Reshaping a nanobody against a clover zinc-binding domain

Our target is a reverse transcriptase zinc-binding domain-containing protein from the clover Trifolium medium, or possibly one domain of it. The binder is a 112-residue nanobody. Every structure and binding effect we discuss comes from prediction, with nothing measured.

Target sequence: MCIMCGEEMETELHLFLYCEIAMLVWMEIFSWLQVPFGLPHNLFSIFNCLMGKGNRKVEKGMIMICSSVVWNIWRCRNSVLFENGRGAVAELIEAVKVSSWKWWLGNSSSSHCLFYEWQAEPRLCLLR

Starting nanobody: EVQLVESGGGLVQAGGSLRLSCVASGIIPDGHGMAWYRQPPGNERDWVATIVRDRTSYADSVKGRFTVSRDNAKNTLYLQMNSLEPEDTATYYCWDYRNEIWGQGTLVTVSS

Here is the predicted structure of the unmutated complex.
Amino acid sequence: MCIMCGEEMETELHLFLYCEIAMLVWMEIFSWLQVPFGLPHNLFSIFNCLMGKGNRKVEKGMIMICSSVVWNIWRCRNSVLFENGRGAVAELIEAVKVSSWKWWLGNSSSSHCLFYEWQAEPRLCLLR
Amino acid sequence: EVQLVESGGGLVQAGGSLRLSCVASGIIPDGHGMAWYRQPPGNERDWVATIVRDRTSYADSVKGRFTVSRDNAKNTLYLQMNSLEPEDTATYYCWDYRNEIWGQGTLVTVSS
């Protein structure tokens, strides 16, 4: 059983994509990125949705943010399983925004960007 | 064993409105993600809209004109389509992400 939703068997596809928690996170993140949202049959299709959406820096940044979603879902799942963590959607979304911002700042090609700017509209930071 | 049946399609003049329904044969919990897709003649299925709980998301081509909703008591997903254009002509399908099943589709033809 998936520890995050308690409804289905845990598979990679369910955990990262079709679990209610995962779906709500992806919907909010794509809204935050201002890209059309369509949940695909697999994670590779998410990358396809991002290709050609801007210059190479913007594509790289969006792929990095999507990687942060996958990483944070995994971390949240482990926290629930081993450390009495909670699978709250709002906290997971905030964790994605924070971790992706930190990863972006660590990129040698990144522009200076304050967290409140990133949180409000990350595409503006990606375009700098 | 869960089956999805779309209805409400038909011929409509440009500028008109239609409401599509997708009825599930089994209970679809509120946390199930559901979506509408459409397949224009001779083309691939394109995503239209998704709903999970009370959160909705729309393709740019339909934003502001289409509204997805659901009635959990009736196990029914709806798509309200307004200001229809000829390019909206397609077979419309509902999709259940959790069970990974499609309905059989309902044809919408928008004439000028």
């Amino acid at each position: 059983m998936c520890i995050m939703c308690g409804e289905e068997m845990e598979t990679e596809l369910h955990l990262f994509l079709y679990c209610e928690i995962a779906m709500l996170v992806w919907m909010e993140i794509f809204s935050w990125l201002q890209v059309p949202f369509g949940l695909p049959h697999n994670l590779f299709s998410i990358f396809n949705c991002l290709m050609g959406k801007g210059n190479r820096k913007v594509e790289k940044g969006m792929i990095m943010i999507c990687s942060s979603v996958v990483w944070n879902i995994w971390r949240c799942r482990n926290s629930v399983l081993f450390e009495n963590g909670r699978g709250a959607v709002a906290e997971l979304i905030e964790a994605v925004k924070v971790s992706s911002w930190k990863w972006w700042l660590g990129n040698s090609s990144s522009s200076h960007c304050l967290f409140y700017e990133w949180q409000a509209e990350p595409r503006l930071c990606l375009l700098r | 064993e869960v089956q999805l049946v779309e209805s409400g399609g038909g011929l409509v003049q440009a500028g008109g409105s239609l409401r599509l329904s997708c009825v599930a044969s089994g209970i679809i919990p509120d946390g199930h993600g559901m979506a509408w897709y459409r397949q224009p003649p001779g083309n691939e299925r394109d995503w239209v809209a998704t709903i999970v709980r009370d959160r909705t998301s729309y393709a740019d081509s339909v934003k502001g004109r289409f509204t997805v909703s659901r009635d959990n008591a009736k196990n029914t997903l709806y798509l309200q389509m307004n200001s229809l254009e000829p390019e909206d002509t397609a077979t419309y399908y509902c999709w259940d992400y959790r069970n990974e099943i499609w309905g059989q589709g309902t044809l919408v033809t928008v004439s000028s």

The site spans a helical stretch of the target, from Y18 to S31, and the following loop, V35 to N42, with E8 contributing from another loop. It offers acidic side chains, nonpolar ones such as M23, L24 and M27, and exposed backbone. The nanobody meets the helix mainly with CDR2 and the loop with its framework, while CDR3 touches both. Numbering runs sequentially along each chain, without an antibody scheme.

1. We begin with S57→R in the nanobody's CDR2, where serine only grazes target M27 and F37. The substitution is expected to help, and this design becomes the running best. Arginine lies against target M27 and F30 and hydrogen bonds to S31 and the backbone of V35 and F37. Its length and branched polar tip probably let it tie helix and loop together.

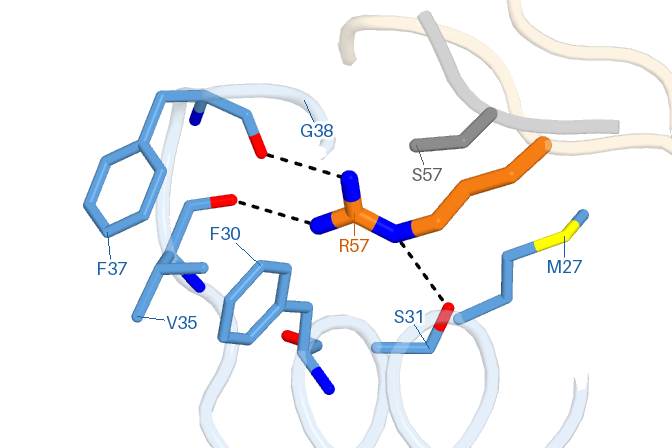
S57→R near target M27, F30, S31, V35 and F37, with the old side chain gray, the new one orange and target residues blue. Throughout, dashed lines are the polar contacts of just the one model drawn; a bond that most other predictions lack is treated as absent in the text.

2. Next comes Y97→K/E100→R in CDR3. The tyrosine touches target Y18, M23 and L39, and the glutamate touches Y18. The pair is predicted to be very harmful. No reliable binding arrangement emerges. Putting charge against a largely nonpolar patch may be costly, but we cannot separate the two substitutions.

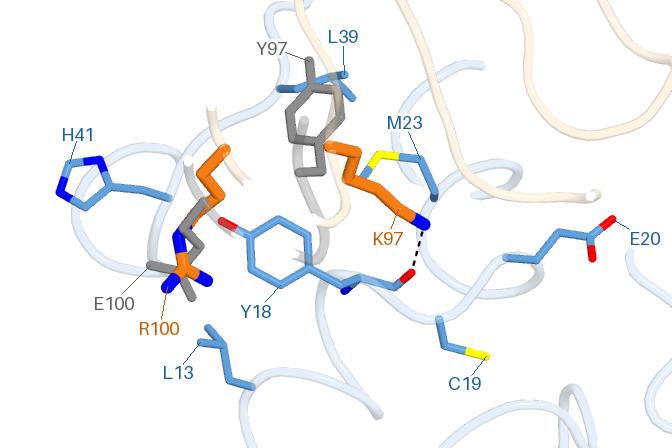
Y97→K/E100→R with target Y18, M23, L39 and H41.

3. In T50→A/R98→L, the CDR2 threonine rests against target M27, and the CDR3 arginine forms a salt bridge with target E8. We expect this to hurt badly. The complex cannot be modelled with confidence. Alanine offers less surface and leucine has no charge, so either could be responsible.

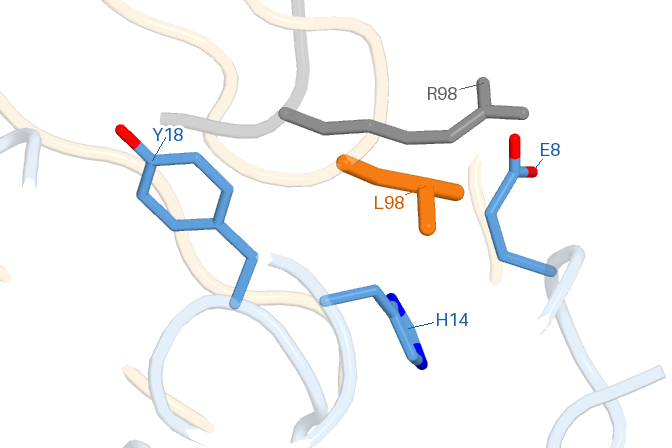
R98→L with target E8, H14 and Y18.

4. R53→H replaces a CDR2 arginine that forms salt bridges with target E7 and E20. The prediction is that this is very harmful. The nanobody's placement becomes uncertain. Histidine is shorter and mostly neutral, and perhaps gives up the charge pairing without offering enough nonpolar contact in return.

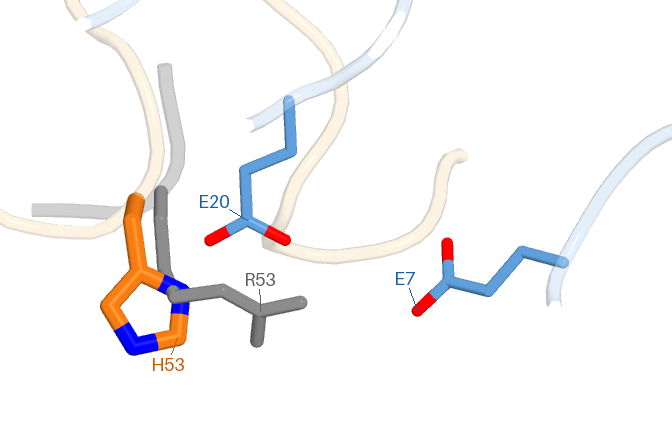
R53→H beside target E7 and E20.

5. Now take R98→H, at the arginine paired with target E8. This is expected to hurt greatly. Histidine still touches E8 and hydrogen bonds to it, but the salt bridge goes, and binder R57 loses its bonds to the loop backbone. A neutral hydrogen bond seems a poor replacement for the charge pair.

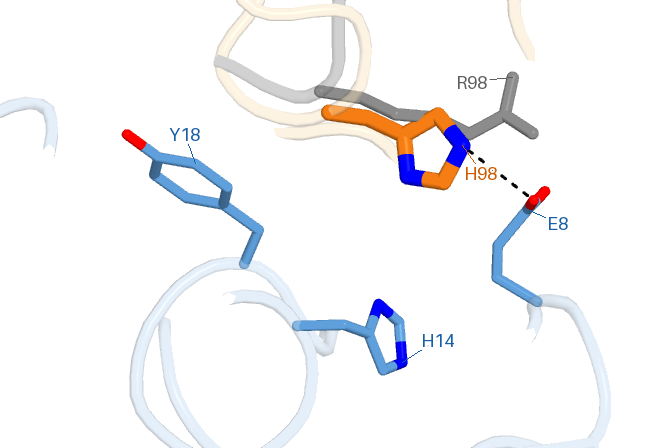
R98→H among target E8, H14 and Y18.

6. With R53→N we return to the arginine that reaches target E7 and E20. A large loss of binding is predicted, and the design finds no dependable position on the target. Small, polar asparagine probably supplies neither the charge nor a broad surface to lay against the helix.

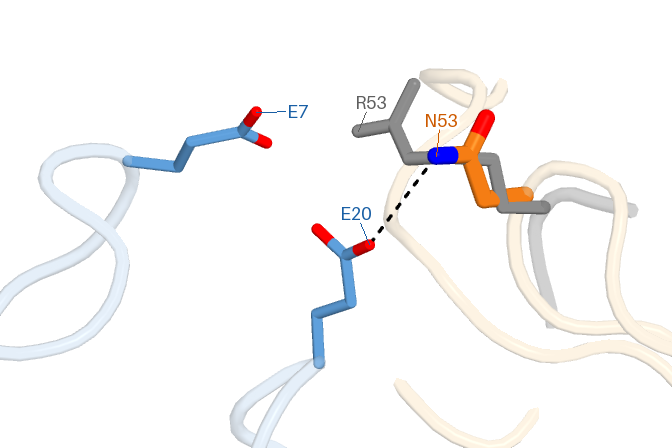
R53→N next to target E7 and E20.

7. R55→D reverses a charge in CDR2, where the arginine leans on target L24. It is predicted to be strongly harmful. Aspartate touches L24 and M27, while binder R57 pairs with target E28 and loses contact with F30 and the V35 backbone. An acid is probably unwelcome so near E28, and may draw R57 out of place.

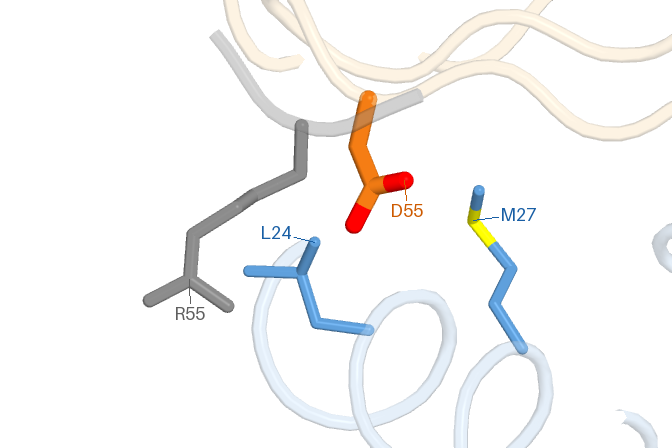
R55→D with target L24 and M27.

8. H32→Q/R53→F alters CDR1 and CDR2 together. The histidine hydrogen bonds to target E8, and the arginine pairs with E7 and E20. Together they are expected to help, giving a new running best. Glutamine only brushes E8 and M23, while phenylalanine lies across E20 and L24. Nonpolar contact with the helix may make up for the lost salt bridges, though neither substitution can take the credit alone.

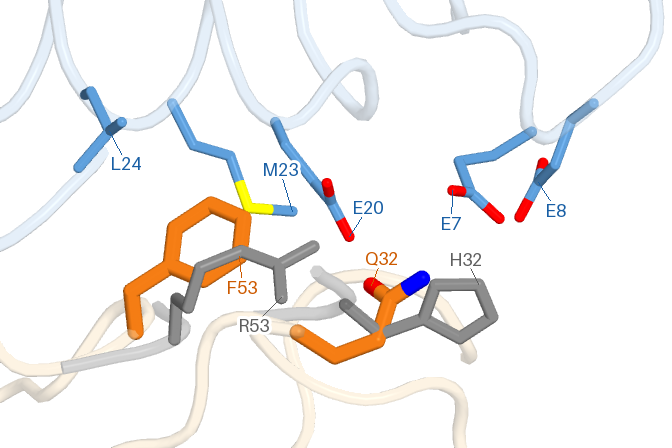
H32→Q/R53→F with target E7, E8, E20, M23 and L24.

9. Y97→W enlarges the CDR3 ring that sits against target L39. We expect it to hurt considerably. Tryptophan touches target L17, M23, L39, P40 and H41 and hydrogen bonds to the P40 backbone, but binder Y37 loses target H41, and binder T50 loses target M27. The larger ring seems to gain contacts at its neighbors' expense.

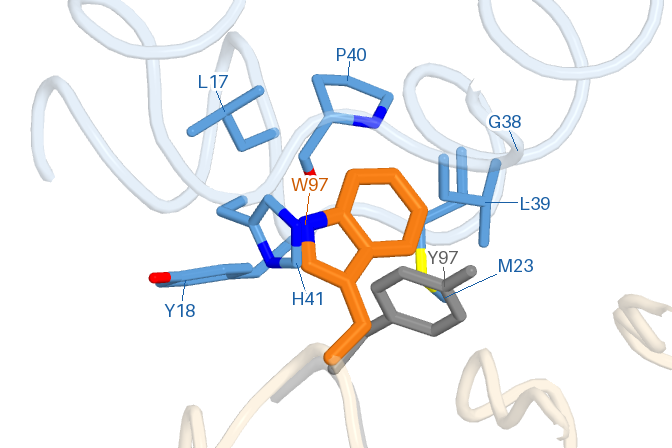
Y97→W amid target L17, M23, L39, P40 and H41.

10. Consider R57→D. Here the arginine lies along target M27, F30 and S31 and bonds to the backbone of F30, V35 and F37. The substitution is predicted to be severely harmful. No trustworthy complex results. Aspartate is short and cannot donate hydrogen bonds to backbone carbonyls, which probably removes the tie between helix and loop.

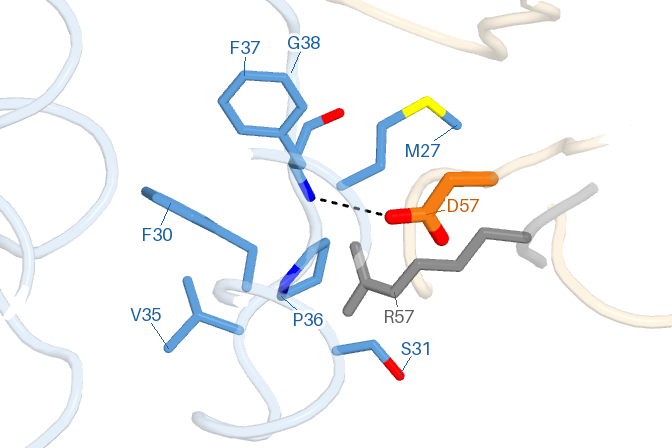
R57→D near target M27, F30, S31, V35 and F37.

11. R98→I replaces an arginine that now both pairs with target E8 and touches Y18. This is expected to hurt. Isoleucine keeps the Y18 contact but gives up the salt bridge, and little else changes. That suggests the charge itself contributes.

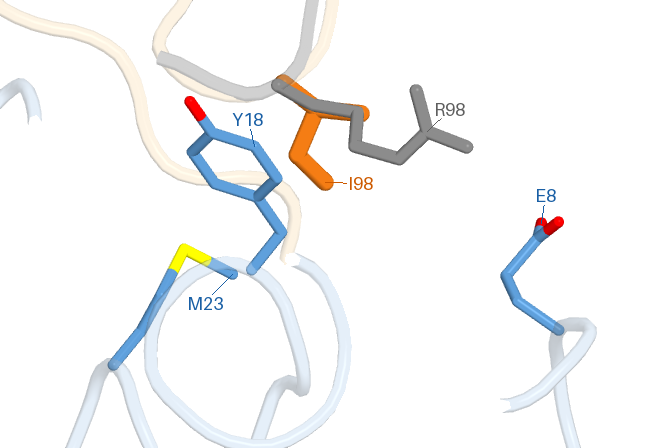
R98→I with target E8, Y18 and M23.

12. R57→K keeps the positive charge at the position spanning target M27, F30, S31 and the loop backbone. The predicted effect is very harmful. Lysine retains only M27, while binder Y37 loses its hydrogen bond to target H41 and binder W47 loses target P36. Charge alone appears insufficient: arginine's flat guanidinium group can bond in several directions in a way lysine's amine probably cannot match.

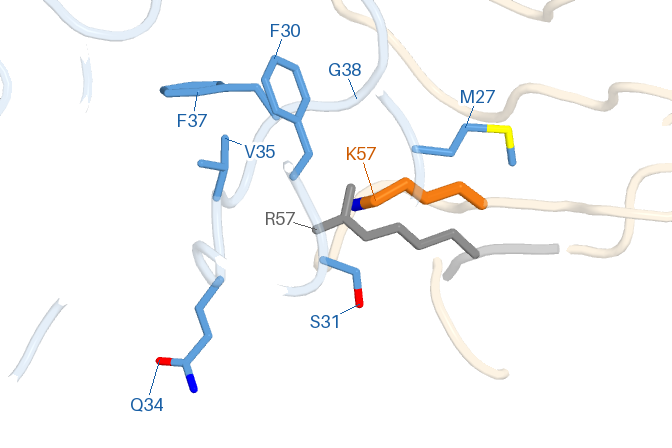
R57→K beside target M27, F30, S31, V35 and F37.

13. In T50→I/R98→Y, the threonine nestles against target M27, G38 and L39, and the arginine engages E8 and Y18. The combination is expected to hurt badly. It leaves the binding geometry unresolved. Isoleucine may crowd the loop and tyrosine cannot form the salt bridge, but their shares of the loss are unknown.

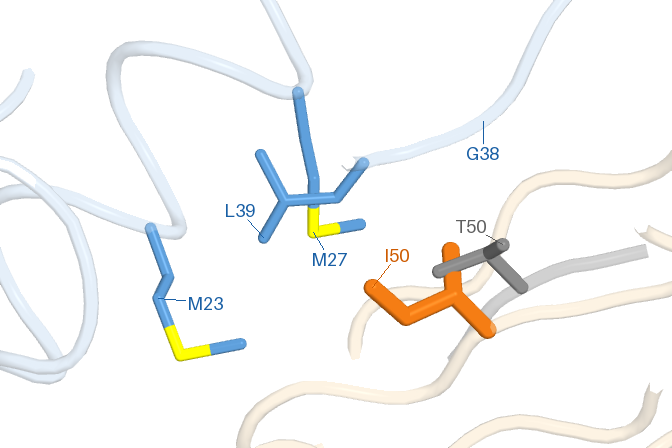
T50→I with target M23, M27, G38 and L39.

14. D30→S changes a CDR1 aspartate that has no steady contact with the target. It is predicted to be helpful, and this design takes over as the running best. Serine makes no lasting contact either, so contacts do not explain the gain. One possibility is less repulsion from the acidic target residues E7 and E8.

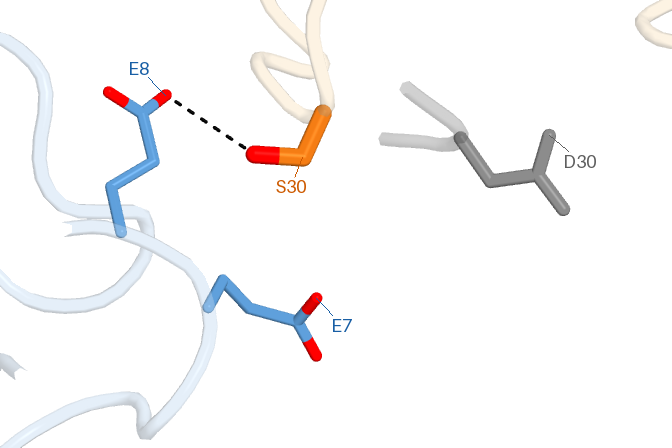
D30→S with target E7 and E8, the old binder laid onto the new pose.

15. Y97→D puts an acid where the ring touches target L39 and H41. We expect that to hurt severely. The nanobody has no convincing placement. Aspartate removes the aromatic surface and would probably bury a charge among nonpolar side chains.

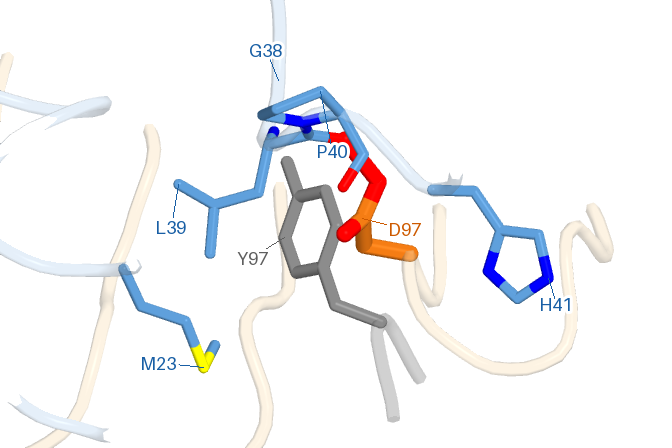
Y97→D near target M23, L39, P40 and H41.

16. Y97→W returns, now in the design carrying S30, where the tyrosine contacts target L39 and H41. It is predicted to be very harmful. Tryptophan reaches target L17, Y18, M23, L39 and P40 and bonds to the P40 backbone. However, binder Y37 loses its close contact with target H41, and binder T50 parts from target M27 and G38. Crowding is again the likely explanation.

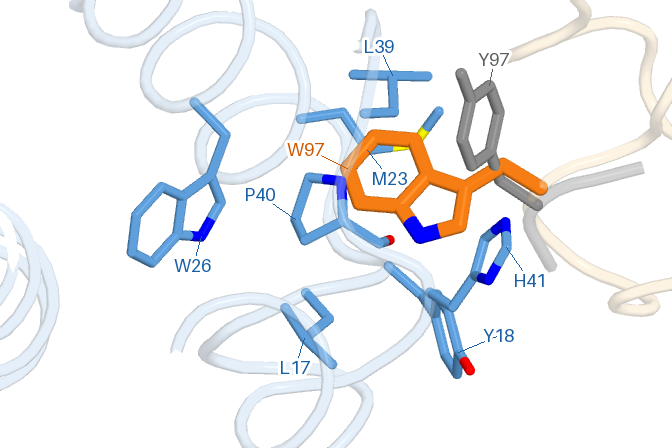
Y97→W among target L17, Y18, M23, L39, P40 and H41.

17. Y97→L swaps that same ring, against target L39 and H41, for a branched aliphatic side chain. This is expected to hurt, though less than tryptophan or aspartate. Leucine touches target L17, Y18, M23 and H41 but lets go of L39. Nonpolar character seems to meet only part of the need, with tyrosine's shape supplying the rest.

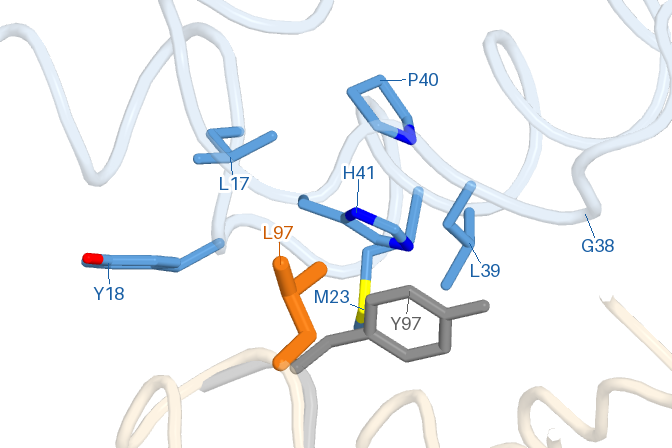
Y97→L with target L17, Y18, M23, L39 and H41.

18. W95→F shrinks a CDR3 ring that rests against target H41. A strongly harmful effect is predicted. Phenylalanine still touches H41, but binder Y37, T50 and R57 lose close contact with target H41, G38 and S31, respectively. New contacts from binder R98 and E100 do not compensate. The larger ring may brace the surrounding interface.

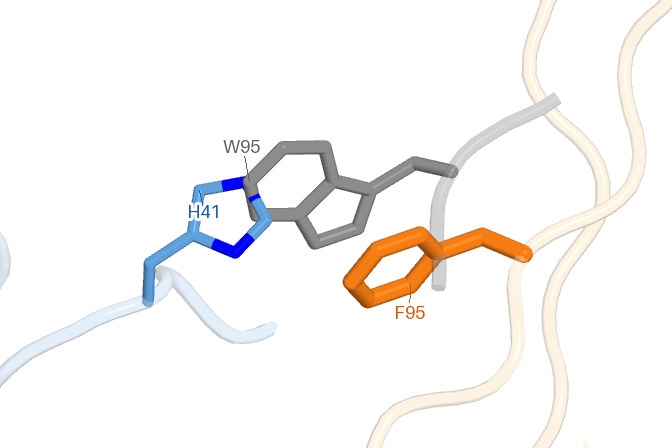
W95→F against target H41.

The best overall is design 14, which carries D30→S/H32→Q/R53→F/S57→R. It is predicted to bind far better than the starting nanobody, and its interface is modelled with confidence.

Final nanobody: EVQLVESGGGLVQAGGSLRLSCVASGIIPSGQGMAWYRQPPGNERDWVATIVFDRTRYADSVKGRFTVSRDNAKNTLYLQMNSLEPEDTATYYCWDYRNEIWGQGTLVTVSS

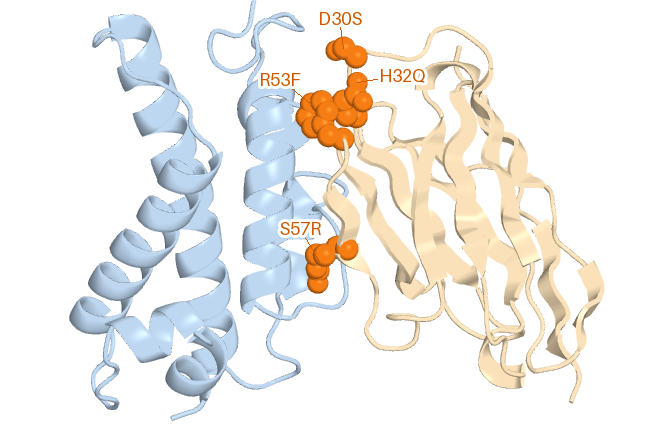
The whole final complex, with the target pale blue, the binder pale orange and side chains that differ from the start as orange spheres.

So what does this target want? The predictions favor arginine at binder position 57, long enough to lie along the helix and bond to the loop backbone. They also favor arginine at 98, opposite target E8, and keeping R55 beside target E28. Positive charge is not required at every acid, though: phenylalanine at 53, introduced together with glutamine at 32, covers target E20 and L24.

Around target L39 and H41, the predictions favor a particular fit, with tyrosine at binder 97 and tryptophan at 95. Binder Y37, W47 and W102 add aromatic contacts along the loop, while T50 and V52 sit against target M27, though none of these five is varied alone.

The predictions argue against acids at binder 55, 57 and 97, and prefer serine to aspartate at 30. They also disfavor histidine or asparagine at 53, lysine at 57, uncharged replacements at 98, and resizing the rings at 95 and 97. A side chain that adds contacts of its own can still lower predicted binding, probably by disturbing those of its neighbors.